# Reshaping a nanobody against a Lactococcus lysozyme

Target, lysozyme from Lactococcus: MKVGTKGLNLIKEYEGCRLTAYDIGDGMITIGWGHAESKSSTSLVAGVTTWSQAKADAQLVSDLVSYENAVSGFFTRSFNQSQFDALVSFAYNLGGGVFDKYGWSRTASDSWICSQMILYV

Starting nanobody, numbered sequentially along the chain: DVQLVESGGGLVQPGGSLRLSCAASESYISRKTMAWYRQGPGEQRELVAVIKVFGKPRYADSVKGRFTISRDNAKNMVYLLMSNLRPEDTAVYYCNRIDGGPWGQGTQVTVSS

The two are predicted to dock like this:
């Protein structure tokens, strides 16, 4: 399952977009809609590398694939589009291993999931 | 009608602490990734700390362990708690969204031995 347009737009709202690479000084170089690469392995150069808006948008879609897979691979139940988008956004912000890290059930109910996501917001 | 108001700056001795506050309208700050920046004399503005709506904050290594960014969404506030301040932390401090926008006046922090 893939993030829908509404979910993608919500993720964009939370992240904000920078088209010139920047360095917070935490070992990562960040560009686009929150795309980050380790200084030790990246070709991104803070203050120098620029992306078009189209590149930033495409990179976000590409970056989400691993989180989409994390949600689909963890849960054995089905979700509607809104639920799936919310779970991908959650994993995107907290890490793809979040469900294993906090011991979630692979069949967790809608209400339980909502109660847990509030705890981490 | 967007206004960012930074406050809490001042003159402190090395090792001192300050808590900076950032107020903005709900429409500007709600559900946005926010950041504190600083600009020293003759320097470019640099990122210091970043806070998402949720998730762990990110910090420049130069302030990690000494500064804490936090937010109060009910009050539309972002804070920077600065501890163990050093002369090199002297700067005007600004808050804003990570994706940019109008800048406030900033708040001056001076650490003087």
């Amino acid at each position: 399952m893939k993030v829908g347009t509404k979910g993608l737009n919500l993720i964009k709202e939370y992240e904000g977009c920078r088209l010139t690479a920047y360095d917070i000084g935490d070992g990562m170089i960040t560009i686009g809609w929150g795309h980050a690469e380790s200084k030790s392995s990246t070709s991104l150069v803070a203050g120098v590398t620029t992306w078009s808006q189209a590149k930033a948008d495409a990179q976000l879609v590409s970056d989400l694939v691993s989180y989409e897979n994390a949600v689909s691979g963890f849960f054995t139940r089905s979700f509607n589009q809104s639920q799936f988008d919310a779970l991908v956004s959650f994993a995107y912000n907290l890490g793809g291993g979040v469900f294993d890290k906090y011991g979630w059930s692979r069949t967790a109910s809608d209400s339980w999931i909502c109660s847990q996501m509030i705890l981490y917001v | 009608d967007v206004q960012l108001v930074e406050s809490g700056g001042g003159l402190v001795q090395p090792g001192g602490s300050l808590r900076l506050s950032c107020a903005a309208s709900e429409s500007y700050i709600s559900r946005k990734t926010m950041a504190w920046y600083r600009q020293g004399p003759g320097e470019q503005r640099e990122l210091v700390a970043v806070i998402k709506v949720f998730g762990k904050p990110r910090y420049a290594d130069s302030v990690k362990g000494r500064f804490t960014i936090s937010r109060d969404n009910a009050k539309n506030m972002v804070y920077l708690l600065m501890s163990n301040l050093r002369p090199e932390d002297t700067a005007v401090y600004y808050c804003n969204r990570i994706d940019g926008g109008p800048w406030g006046q900033g708040t001056q922090v001076t650490v003087s031995s």

All structures and binding effects described here were predicted by computation rather than measured at the bench.

## Round 1: positions 31, 53 and 55

The nanobody received R to K at position 31, V to P at 53 and G to D at 55. In CDR1, R31 had lain against the target's helical E13 and Y14, forming a salt bridge with E13. In CDR2, V53 had leaned on the same Y14, while G55 grazed target N93, L94 and Y120.

Introduced together, these changes were a large setback for predicted binding. The variant found no reliable pose, so there were no new contacts to read. Proline and the loss of glycine both restrict a backbone and may have distorted CDR2.

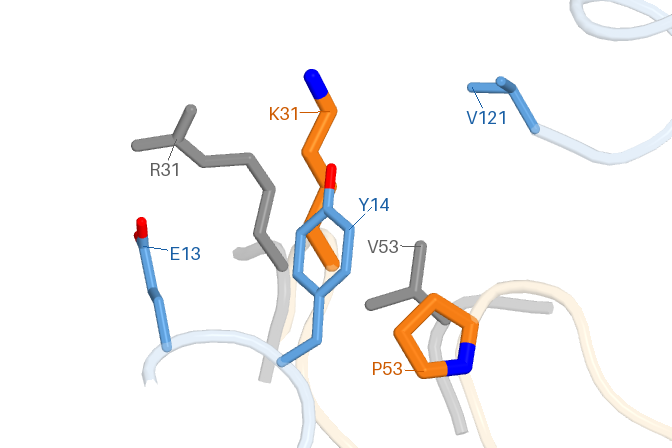
R to K at 31 and V to P at 53 near target E13, Y14 and V121, with old side chains gray, new ones orange and target residues blue. Here and below, any dashes link polar atoms that lie close in one sampled model; the text goes by what most predictions agree on, which may be fewer bonds.

## Round 2: positions 54 and 55

Next came F to V at position 54 and G to T at 55. Beside the lightly engaged glycine, F54 had nestled among target Y14, F90, N93, L94 and V121, a largely hydrophobic pocket.

The pair seemed to hurt predicted binding badly, and no convincing complex emerged. Valine was probably too short to fill the pocket, though a branched threonine could also have strained the loop.

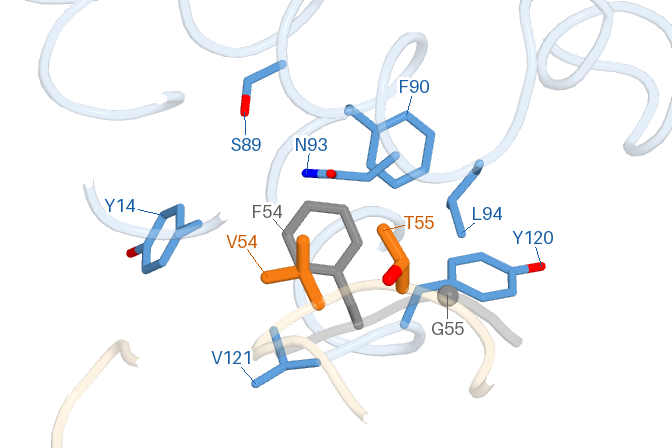
F to V at 54 and G to T at 55, with target Y14, F90, N93, L94 and V121.

## Round 3: positions 31 and 54

This round combined R to G at position 31, removing the partner of target E13, with F to Y at 54, adding a hydroxyl to the ring in the pocket.

The changes were predicted to leave the nanobody a weaker binder than the starting design. Without a dependable pose, the loss could not be assigned to either one.

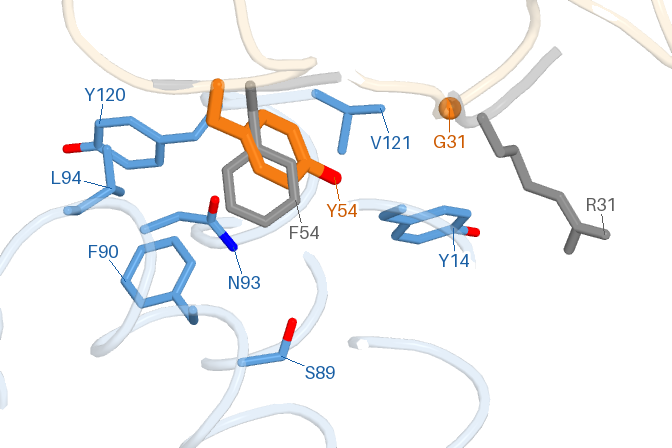
F to Y at 54 and R to G at 31, with target Y14, S89, F90 and N93.

## Round 4: positions 33 and 98

The changes were T to E at position 33 and I to L at 98. T33 had hydrogen-bonded to the backbone of target Y14 through both its main chain and its hydroxyl. I98, in CDR3, had rested on target Y22 and made a backbone hydrogen bond to R18.

Incorporating both reduced the predicted affinity and left the binding mode uncertain. Glutamate lacked threonine's hydrogen-bond donor and would have brought negative charge near target E15, a plausible cause, though leucine may have contributed.

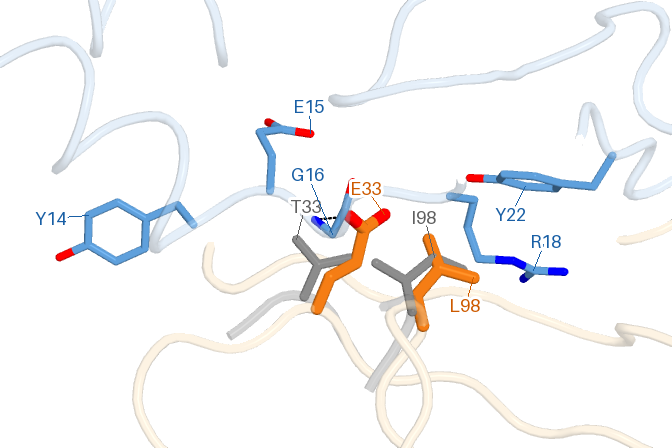
I to L at 98 and T to E at 33, with target Y14, E15, R18 and Y22.

## Round 5: positions 56 and 59

In CDR2, K to N at position 56 was paired with Y to K at 59. K56 had made no persistent contact, and Y59 had only brushed the target loop carrying I24, G25 and D26.

The pair was a large improvement for predicted binding and became the current lead. N56 hydrogen-bonded to the backbone of target N93, while K59 stayed peripheral. The nanobody's F54 gained a backbone hydrogen bond to N93, and its K32 bonded to the backbone of target E13. A short amide may have helped seat CDR2 at the pocket's edge, although neither change was tested alone.

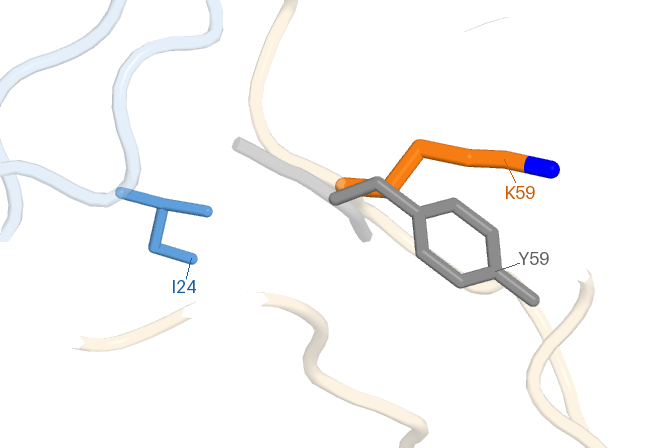
Y to K at 59 beside target I24.

## Round 6: positions 54 and 57

The current lead received F to Y at position 54 and P to A at 57. F54 had filled the pocket, now touching target Y120 as well, whereas P57 had no lasting contact.

This combination seemed to help modelled binding and became the current lead. Y54 kept the same partners and A57 remained clear of the target, so the contacts did not explain the gain. Still, tyrosine fitted here, so the round 3 result probably depended on the surrounding sequence.

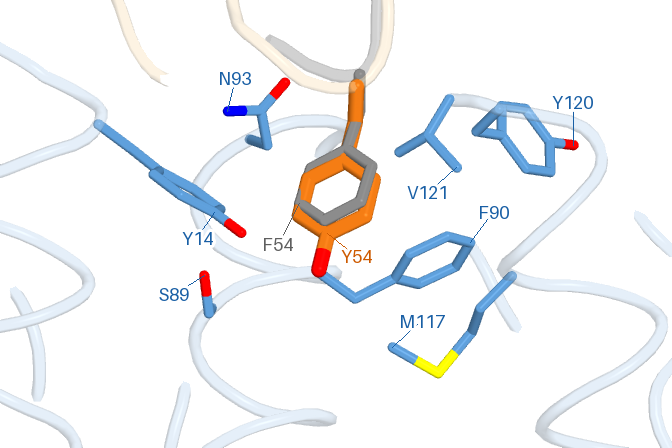
F to Y at 54 among target Y14, S89, F90, N93, Y120 and V121.

## Round 7: positions 31, 52 and 101

This variant carried R to G at position 31, K to Y at 52 and G to E at 101. R31 had formed a salt bridge with target E13. K52 had formed one with E15 and also touched N93, while G101 lay outside the interface.

The predictions put it about level with the current lead, which was retained. G31 and Y52 only skimmed the target, and E101 made no steady contact. However, the nanobody's K32 took over the E13 salt bridge and Y54 hydrogen-bonded to target S89. These gains may have offset the losses, which included K32's bond to the E13 backbone and a bond from framework Y37 to target R18.

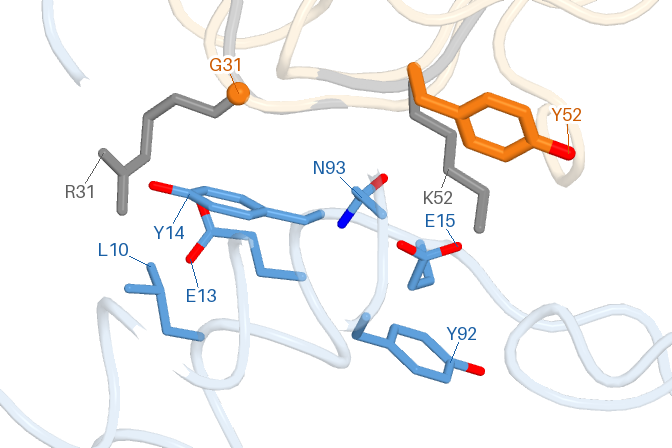
K to Y at 52 and R to G at 31, with target E13, Y14, E15 and N93.

## Round 8: positions 31 and 56

R to E at position 31 reversed the charge facing target E13, and N to W at 56 replaced the amide bonded to the backbone of target N93.

Incorporating these lowered the computed affinity, and they were dropped. E31 sat near the like-charged E13, while W56 lay against target L94 without the hydrogen bond. Repulsion, the missing bond or both could account for the decline.

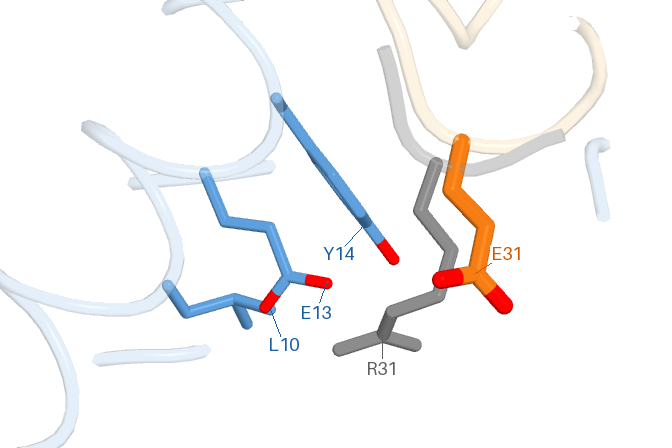
R to E at 31, with target L10, E13 and Y14.

## Round 9: positions 54 and 98

Here Y to F at position 54 stripped the hydroxyl from the pocket ring, and I to L at 98 reshaped the residue touching target Y22 and R18.

Together they were a major setback for predicted binding. L98 touched both partners but lost the backbone hydrogen bond to R18. F54 lost its bond to target N93 and its packing with F90 and L94. Since phenylalanine had made those contacts earlier, leucine may have shifted the whole nanobody, though its effect was not isolated.

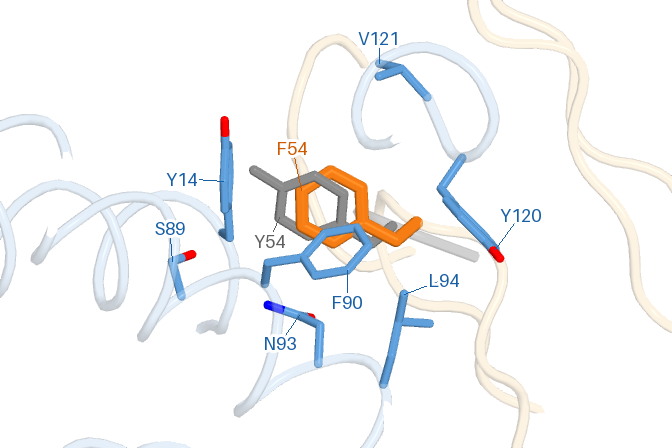
Y to F at 54 among target Y14, F90, N93, L94, Y120 and V121.

## Round 10: positions 54 and 55

Y to F at position 54, in the pocket, now accompanied G to D at 55, where glycine had just grazed target N93.

The pair seemed to hurt predicted binding severely. F54 preserved the pocket contacts and D55 made only glancing ones, but the nanobody's N56 lost its hydrogen bond to N93, and its Y37 lost the one to target R18. Every variant replacing G55 had fared badly, suggesting that the loop needed glycine's flexibility, although each carried other changes too.

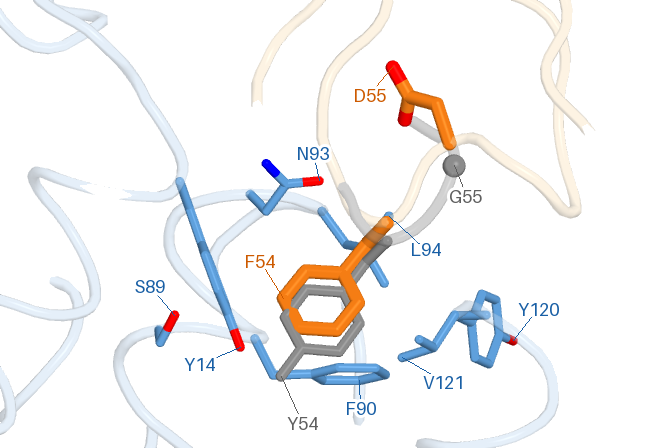
Y to F at 54 and G to D at 55, with target Y14, F90, N93, L94 and Y120.

## Round 11: positions 33 and 52

The changes were T to S at position 33 and K to R at 52. T33 had bonded to the backbone of target Y14 and packed against E15, the salt-bridge partner of K52.

These conservative swaps were predicted to make a weaker binder than the current lead. S33 kept the hydrogen bonds but lost the E15 packing. R52 kept the salt bridge and added bonds to the backbone of target Y92 and N93, while the nanobody's K32 lost its bond to E13. Threonine's methyl may have mattered, or arginine's bulk may have disturbed the fit.

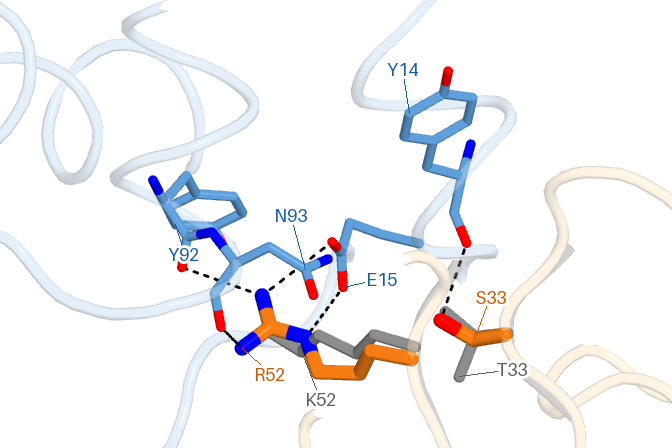
K to R at 52 and T to S at 33, with target Y14, E15, Y92 and N93.

## Round 12: positions 53 and 58

V to E at position 53 came with R to Y at 58. V53 had packed against target Y14. R58 had lain along target I24, forming a salt bridge with D26 and a hydrogen bond with T30 in a strand.

Incorporating both sharply reduced the predicted affinity, and no trustworthy pose remained. Tyrosine could not supply the charge pairing, and glutamate probably suited a hydrophobic contact poorly.

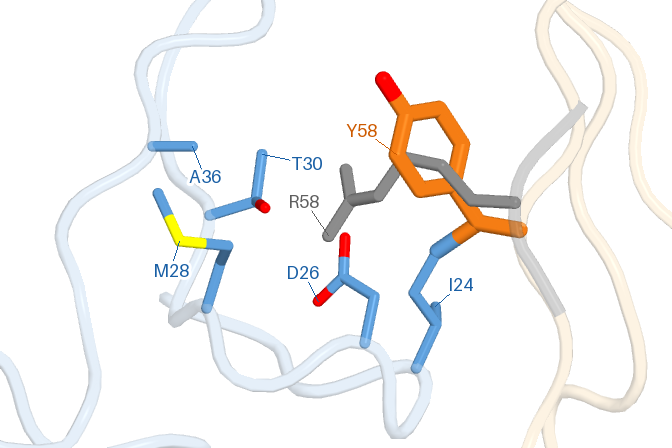
R to Y at 58, with target I24, D26 and T30.

## Round 13: positions 29, 31 and 52

This round combined I to V at position 29, R to G at 31 and K to Y at 52. I29 had no regular contact, while R31 and K52 had paired with target E13 and E15, respectively.

The set was an improvement for predicted binding and became the current lead. As in round 7, G31 and Y52 made only slight contact, K32 bridged to target E13 and Y54 bonded to target S89. The two variants differed only in having V29 and G101 here, against I29 and E101 there. Neither position engaged the target, so the advantage was presumably indirect, perhaps through loop shape or charge.

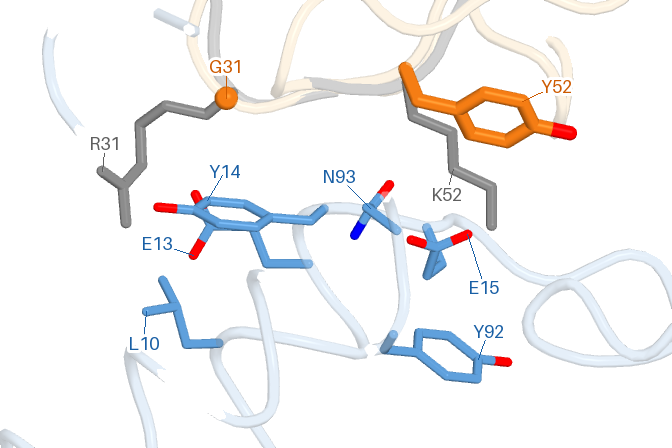
K to Y at 52 and R to G at 31, with target E13, Y14, E15, Y92 and N93.

## Round 14: positions 56, 98 and 99

The changes were N to R at position 56, I to W at 98 and D to A at 99. N56 had bonded to target N93 and touched L94, I98 had engaged R18 and Y22, and D99 had rested on G16.

The trio seemed very damaging to predicted binding and gave no credible complex. The larger side chains may have crowded both CDR2 and CDR3 against the target.

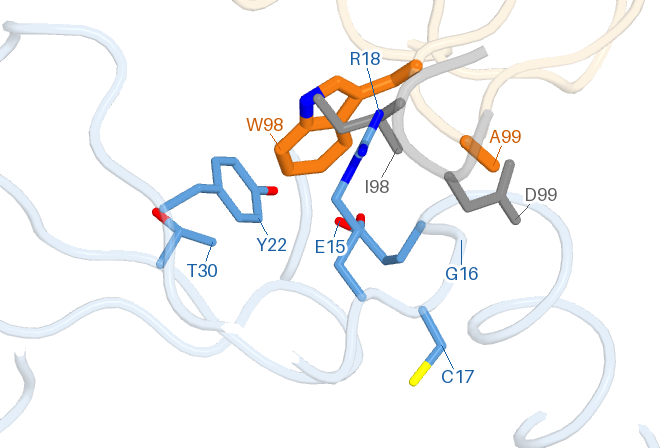
I to W at 98 and D to A at 99, with target G16, C17, R18 and Y22.

## Round 15: positions 31, 32 and 58

G to S at position 31, a marginal contact, joined K to S at 32 and R to E at 58. K32 and R58 had held the salt bridges to target E13 and D26.

The variant was predicted to bind far more weakly than the current lead, with no settled pose. Losing both bridges and placing an acid opposite D26 was the likely explanation.

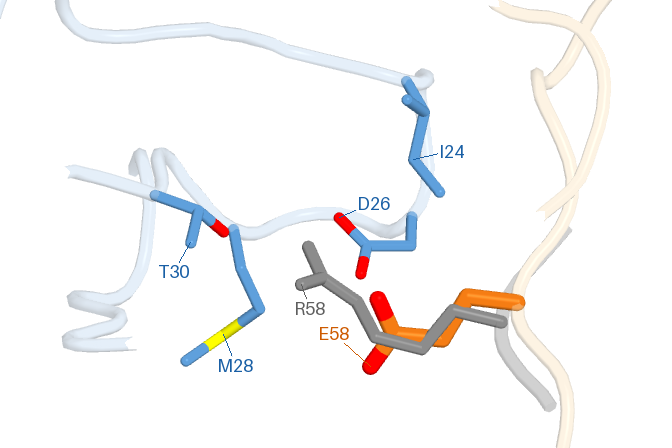
R to E at 58, with target I24, D26, M28 and T30.

## Round 16: positions 54 and 98

Y to E at position 54 replaced the ring that filled the pocket and bonded to target S89. I to G at 98 removed the side chain resting on target Y22.

Incorporating these greatly reduced the expected affinity, and the pose could not be established. Burying a carboxylate among hydrophobic residues was probably costly, as was giving up the Y22 packing.

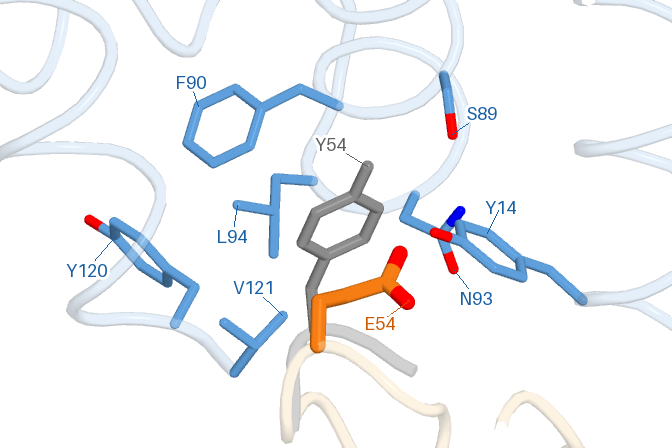
Y to E at 54, with the variant overlaid on the earlier design's pose, among target Y14, S89, F90, L94, Y120 and V121.

## What the predictions favored

The best design came from round 13 and retained the changes of rounds 5 and 6. It had a confidently modelled interface and was predicted to bind far better than the starting nanobody.

Final sequence: DVQLVESGGGLVQPGGSLRLSCAASESYVSGKTMAWYRQGPGEQRELVAVIYVYGNARKADSVKGRFTISRDNAKNMVYLLMSNLRPEDTAVYYCNRIDGGPWGQGTQVTVSS

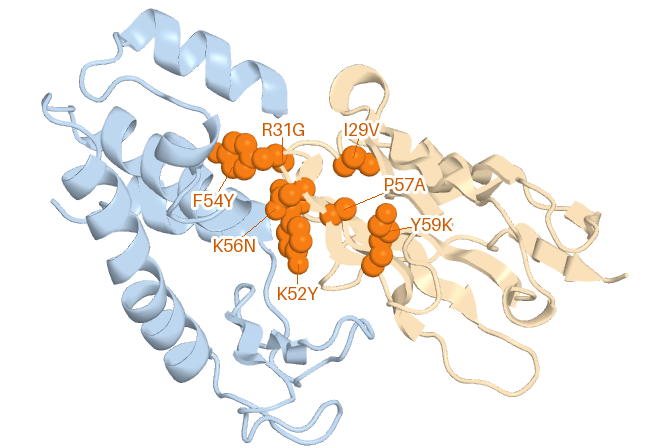
The whole final complex, with the target pale blue, the nanobody pale orange and side chains that differ from the start as orange spheres.

The predictions favored an aromatic ring at nanobody position 54, preferably a tyrosine able to reach target S89, in the pocket lined by Y14, F90, N93, L94, Y120 and V121. Around it they favored a small hydrophobic V53, a flexible G55 and a short N56 amide bonded to the target's N93 backbone.

Along the target's E13 to E15 helix, they favored threonine at nanobody position 33 for backbone hydrogen bonds and a positive charge facing E13. K32 could supply that charge, and the salt bridges from positions 31 and 52 were dispensable in the final background.

On the target's Y22 to D26 loop, the nanobody's hydrophobic L47, V50 and I98 covered Y22 and I24, R58 paired with D26, and D61 bonded backbone to backbone with G25. Every variant replacing R58 or I98 scored lower in predicted binding.

The predictions argued against acids facing the target's carboxylates, small or charged residues in the pocket, any side chain at nanobody position 55, and bulky ones at 56. Because changes always came in groups, these preferences remained inferences from the combinations tried.